Researcher: The target is a CdiI family contact-dependent growth inhibition immunity protein from Providencia, possibly just one domain of it. Its site spans loops, helices and strands, and the binder is a 63-residue minibinder.

Target sequence: MLDYDSGDNVSIRVNERFYFIFVLSGYHFFVRDNETPVYCLEKDTTEEKLGEMLKLALSQCRIIDPYENSDFFDRKRIDEDYKEWVGDVLIKCKFKSIKSLFLNMMSCSIKRINGNIILQPSLHKKLKDWTRDGYSDDDDIILPDTVTNAELGKAIKEVLSRCRSMVK

Starting binder: MKDYKKLAKKLAKKNGMKNLTKDEIYDLMLGIAMLFMGYGVKVVSKVSKIDEKVLKKLKERLQ

Folding the sequences together gives this model.
């Protein structure tokens, strides 16, 4: 029987002004879902609101098999959707440039699998690129999926504080 | 949960594939994930657009 590694997956990013929450969908391989918006919260939002929005995002994750749904994984579509999001954010959130949007941005991967929520920090390695370089599982926060919104929001802030940057 | 980007770069390096573009890395990540799902090399090649010979070598290194 094949190992099924599908859990719910979300990416959360933060700069000095906003949190951005991306719903990820797929099967073994996950990309931004095409039926949900990127959620945006002001940096001064409450831990409860942050956790509430993260749980909403986790609830929207879909299982999408690449053999039967290859269009979902088409990289041209994914690139176009991403460029559209960047353009919208630059205008609606009034960032001066793509650089100002990404310069101080940290990213955390969040998985809900097997009754747990796992939050993983990352390294901001290039302007638009985050990696796990220098991190191991020991750096992750693991919570039961029964945590409150406020507890989850607190953990999100904690895991983002573990992020590092090489970008100047 | 598997880090397909890191795995794709590692396996590509072991296969002598260097200076991969962003698109090539994406295709490798998708192809490797489909191999883990148990799809055959011909099916994976059609979806990921990776040559079958490359996929056969990658499959060997995954075992």

Modeller: The target offers the rings of Y27, H28, F29, P66, Y67 and F73, with charged D65, R75, D129 and R132 nearby. The binder meets them mainly through its second helix. Every structure here is computed, and every gain, loss or tie is an estimate rather than a measurement.

Researcher: What happens with the binder edits D23→N and Y39→F?

Modeller: Predicted affinity is lower. In helix 2, N23 still touches target R75 but gives up aspartate's salt bridge, along with its unfavourable proximity to target D79. Loop residue 39 loses its hydrogen bond to target D65. Either edit could be responsible.

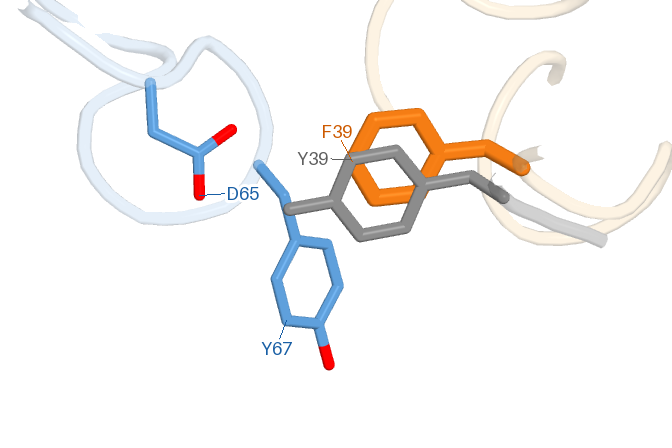
Y39→F near target D65 and Y67, with the old side chain gray, the new one orange and target residues blue. Only one of the repeated predictions is pictured each time, with dashes for its possible hydrogen bonds; some don't hold up in repeat predictions, and the text doesn't count them.

Researcher: And Y39→F alone?

Modeller: This candidate is also expected to be a weaker binder. The ring still rests against target Y67, but has no hydroxyl to offer D65. That hydrogen bond appears to matter.

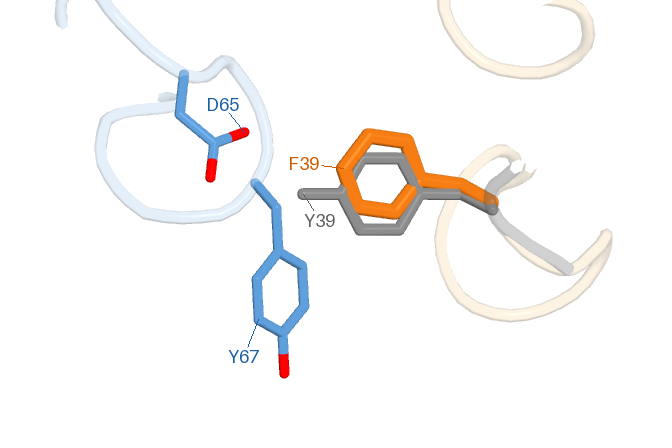
Y39→F beside target D65 and Y67.

Researcher: How does Y26→M in helix 2 fare?

Modeller: The modelled interface deteriorates sharply, and the binder has no reliable placement. The tyrosine lies against target F29, V31, R75 and I78 and hydrogen-bonds to the backbone of F73. Methionine probably replaces neither the broad ring nor its polar tip.

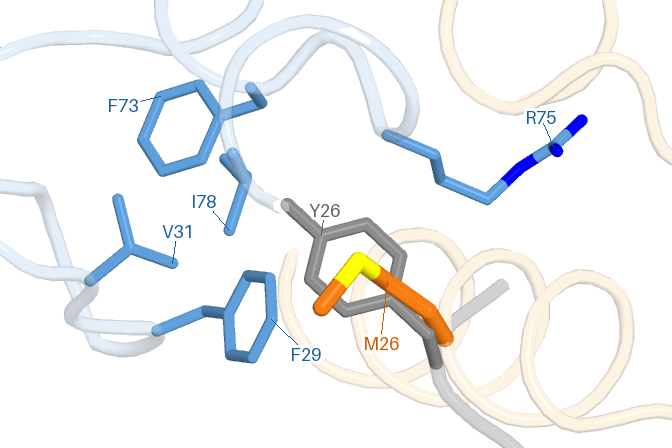
Y26→M among target F29, V31, F73, R75 and I78.

Researcher: What about A33→L with G38→W?

Modeller: The pair is expected to reduce affinity greatly, and the binding position becomes uncertain. A33 in helix 2 touches target F29, while loop residue G38 has no steady contact. Both edits add bulk, so crowding is plausible at either place.

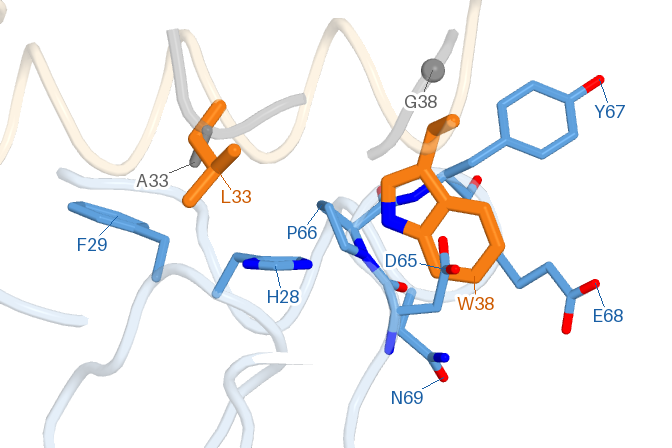
A33→L and G38→W laid onto the earlier pose, near target H28, F29, D65, P66 and Y67.

Researcher: What does M1→S do at the binder's N-terminus?

Modeller: Predicted affinity is about the same. Serine gives up methionine's contact with target K111, which seems to contribute little in this design. The edit is not kept.

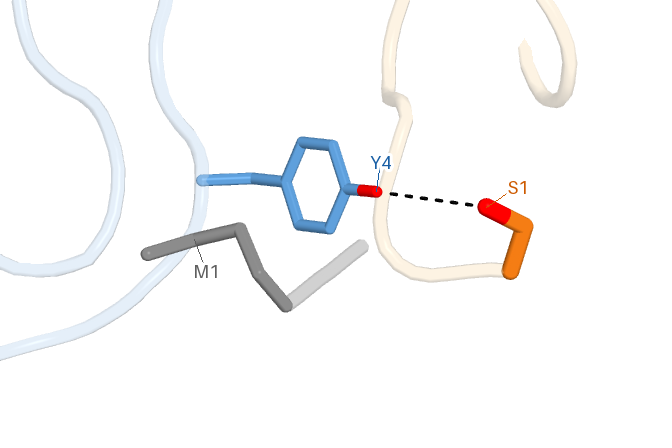
M1→S near target Y4, with the old binder laid onto the new pose.

Researcher: Suppose F36→L is combined with Y39→L?

Modeller: That candidate is inferior by the score. Position 36 in helix 2 goes from no steady contact to grazing target H28, while binder M37 loses H28. L39 cannot hydrogen-bond to target D65 and only brushes Y67. This fits a need for tyrosine, though the edits are not separated.

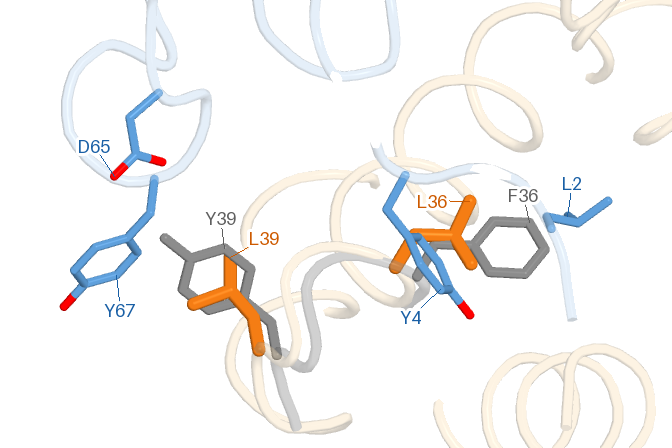
F36→L and Y39→L with target L2, Y4, D65 and Y67.

Researcher: And M34→I, in helix 2?

Modeller: Predicted affinity is far lower, with no dependable pose. Methionine lies against target P66 and Y67. Isoleucine is also hydrophobic, but it is shorter and branches beside the backbone, so it may fit those rings poorly.

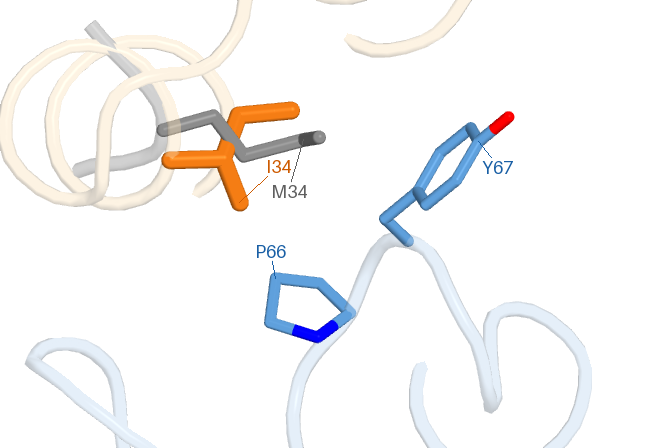
M34→I laid onto the earlier pose, beside target P66 and Y67.

Researcher: How do M1→I and D23→R turn out?

Modeller: Together they are expected to reduce affinity. I1 loses target K111, although binder K2 gains a contact with target Y4. R23 only skims target R75 and replaces a salt bridge with a like charge. I suspect that reversal, but it is not isolated.

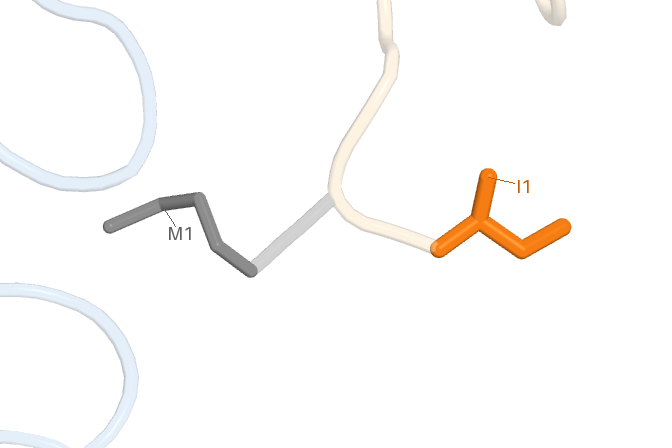
M1→I with the old binder laid onto the new pose and no target residue close enough to draw.

Researcher: What comes of L30→A?

Modeller: The candidate is expected to be a much weaker binder, and its placement is unresolved. From helix 2, leucine reaches target F29 and F73. Alanine's lone methyl probably leaves a gap between these rings.

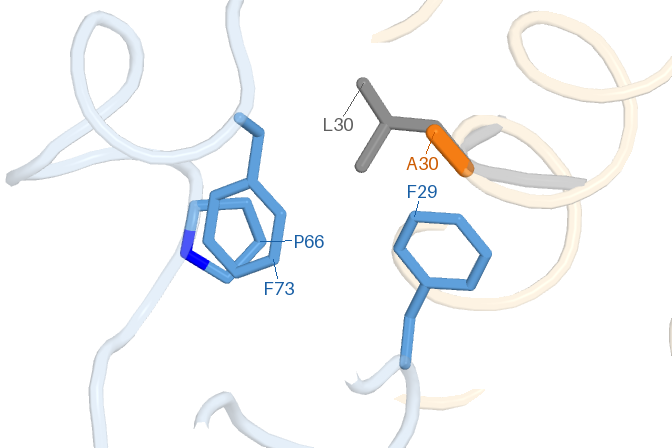
L30→A laid onto the earlier pose, with target F29, P66 and F73.

Researcher: What about G38→F by itself?

Modeller: The modelled interface deteriorates severely, with no trustworthy pose. Glycine has no steady target contact to lose, so contacts do not explain this. The loop may need glycine's backbone freedom or lack room for a ring, and either would also fit the tryptophan candidate.

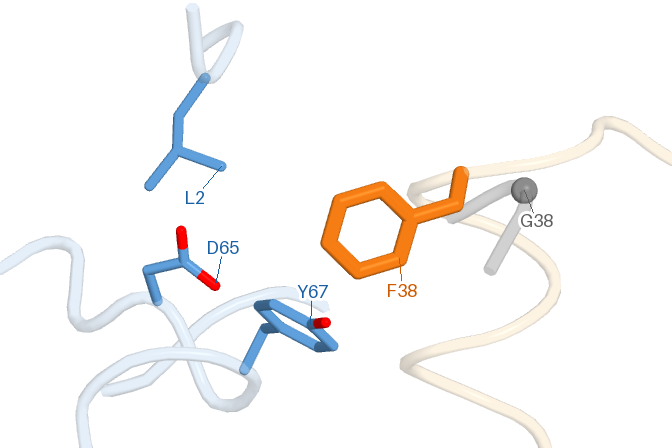
G38→F near target L2, D65 and Y67.

Researcher: How does Y4→I do alongside D23→R?

Modeller: Predicted affinity is lower. In helix 1, I4 still meets target H28 and F29 but loses tyrosine's hydrogen bond to the H28 backbone. R23 touches target R75 without a salt bridge. Binder A33 also loses target F29, and binder M37 loses H28, leaving several possible causes.

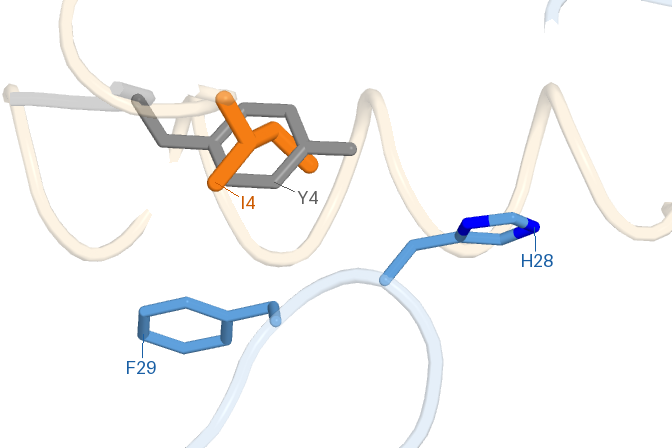
Y4→I beside target H28 and F29.

Researcher: And Y4→L with M37→E?

Modeller: This is far inferior by the score, and the docking becomes uncertain. Leucine cannot make binder Y4's hydrogen bond. M37 in helix 2 sits against target Y27, H28 and P66, where a carboxylate may be costly to bury. Neither edit can be blamed alone.

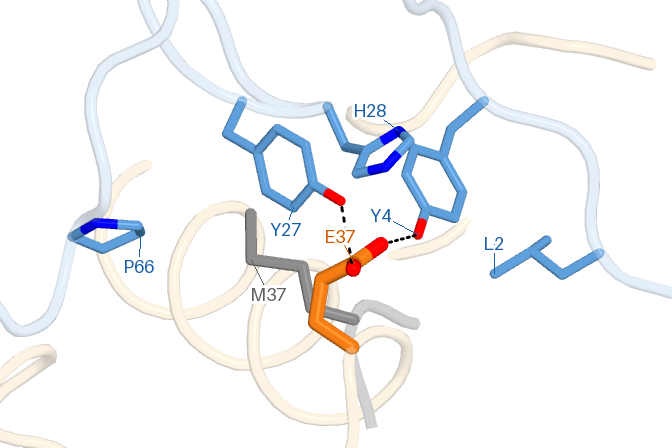
M37→E among target L2, Y4, Y27, H28 and P66.

Researcher: What does M37→I give?

Modeller: The modelled interface improves, making this the best design so far. Isoleucine touches the same target residues, Y27, H28 and P66, so the contacts do not explain the gain. A compact, less flexible hydrophobic side chain may fit them more snugly.

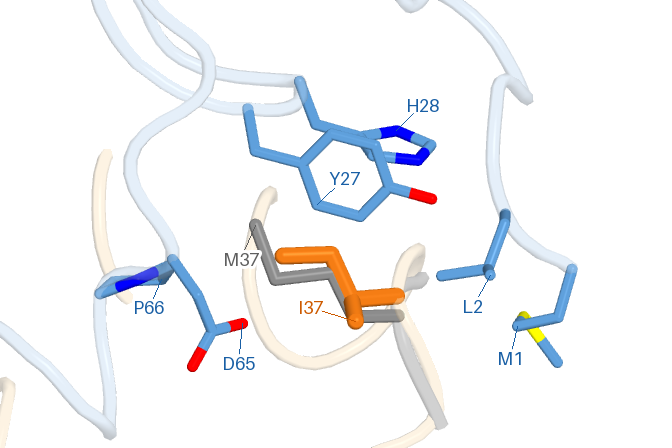
M37→I with target M1, L2, Y27, H28, D65 and P66.

Researcher: With I37 in place, what does D3→S do?

Modeller: It is expected to reduce affinity, so D3 stays. This aspartate in the N-terminal loop just grazes target R132, while serine has no steady contact. Opposite charges can attract without close packing, which may account for the loss.

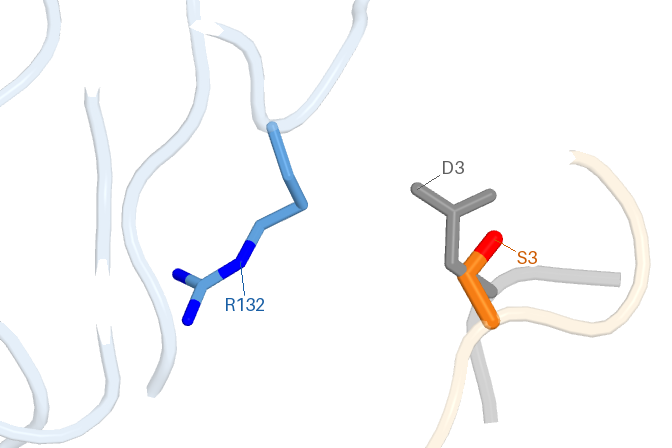
D3→S near target R132.

Researcher: How about F36→I and R61→S?

Modeller: Predicted affinity is higher, and both edits carry forward. I36 gains a light touch on target H28, while position 61 in helix 4 has no steady contact before or after. Binder M1 gains target F29 and V31, and binder A33 loses a contact with H28. These shifts do not show which edit helps.

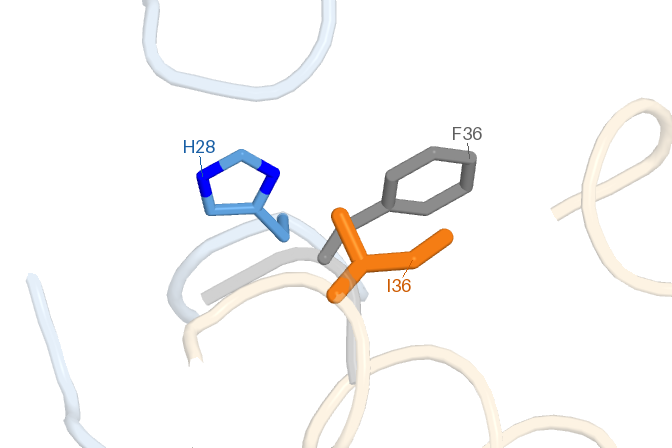
F36→I beside target H28.

Researcher: On that design, what do K2→I and V43→A do?

Modeller: They are expected to enhance affinity, and this becomes the best design so far. K2 in the N-terminal loop lies against target R132, positive beside positive, whereas I2 has no steady contact. In helix 3, the smaller A43 still touches target Y67. Binder M1 trades target F29 and V31 for K111. Relief of charge repulsion is plausible, though neither edit is isolated.

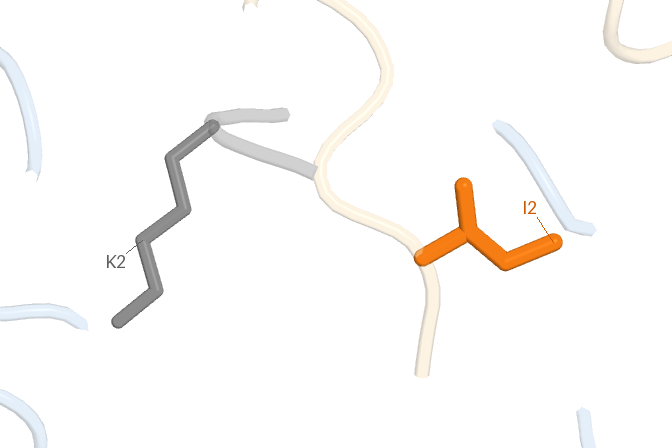
K2→I with the old binder laid onto the new pose and no target residue near enough to show.

Researcher: What if M1→S now comes with V54→T?

Modeller: The candidate is inferior by the score. Here M1 touches target K111 and I118, while serine only brushes K111. Position 54 in helix 4 has no steady target contact either way. Since M1→S alone is neutral in the starting design, either methionine now matters more or the polar threonine unsettles the binder.

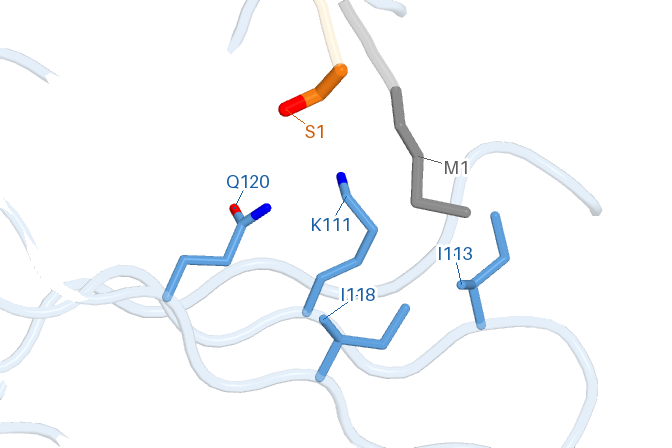
M1→S near target K111, I113, I118 and Q120.

Researcher: And M34→L?

Modeller: Predicted affinity is lower. Leucine keeps target P66 and Y67, and binder L30 gains P66, but binder V47 loses target S70. Taken with the isoleucine result, this suggests that methionine's long, unbranched chain seats the binder better.

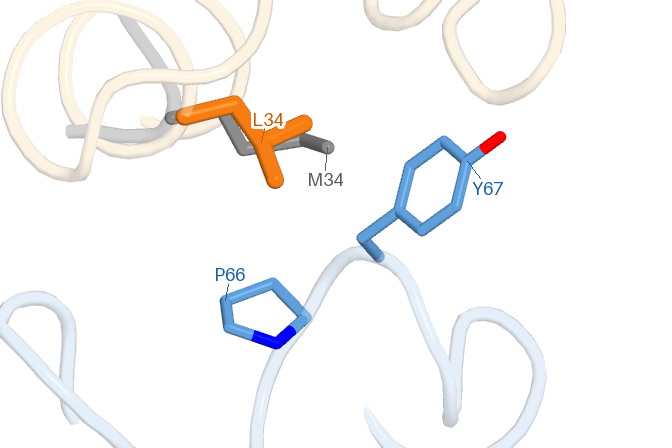
M34→L against target P66 and Y67.

Researcher: How do L30→V and I36→T fare?

Modeller: The modelled interface deteriorates greatly. V30 keeps target F29 but no longer reaches F73, and T36 loses the light contact with target H28. The alanine result points to shortening at position 30, although threonine may contribute.

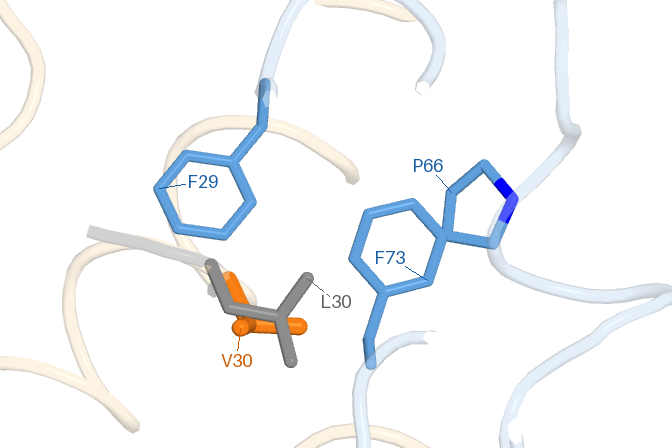
L30→V with target F29, P66 and F73.

Researcher: Which design is best overall?

Modeller: The one carrying K2→I, F36→I, M37→I, V43→A and R61→S. It is far superior to the start by the score, and its interface is predicted with confidence.

Final binder: MIDYKKLAKKLAKKNGMKNLTKDEIYDLMLGIAMLIIGYGVKAVSKVSKIDEKVLKKLKESLQ

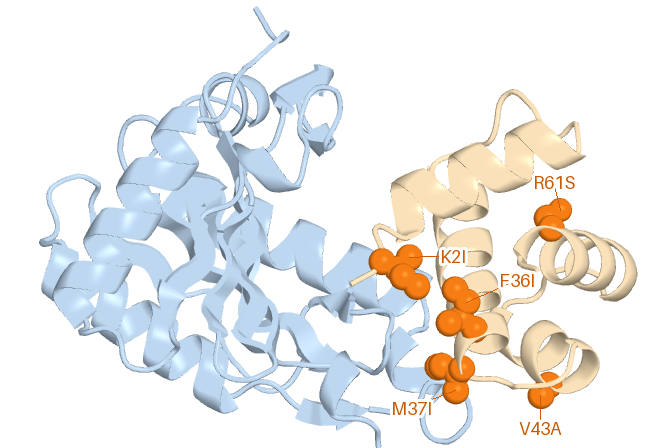
The final complex, with the target pale blue, the binder pale orange and side chains that differ from the start as orange spheres.

Researcher: What does this target want from a binder?

Modeller: The predictions favor a closely fitted hydrophobic face on binder helix 2. Y26 supplies a ring and a hydrogen bond to the target F73 backbone, L30 spans target F29 and F73, M34 lays an unbranched chain against target P66 and Y67, and I37 fits target Y27, H28 and P66. In the following loop, they favor glycine at 38 and a tyrosine at 39 that hydrogen-bonds to target D65.

Around that core, the best design keeps binder Y4 against target H28 and F29, and pairs opposite charges: binder D3 near target R132, D23 and D27 with target R75, and K5 with target D129. Of these, only D3 is tested alone.

The predictions argue against shortening binder position 30, branching at 34, a bulky ring at 38, and replacing either tyrosine at 26 or 39. More tentatively, because the evidence comes from paired edits, they disfavor a negative charge at 37 and positive charges facing the target's arginines.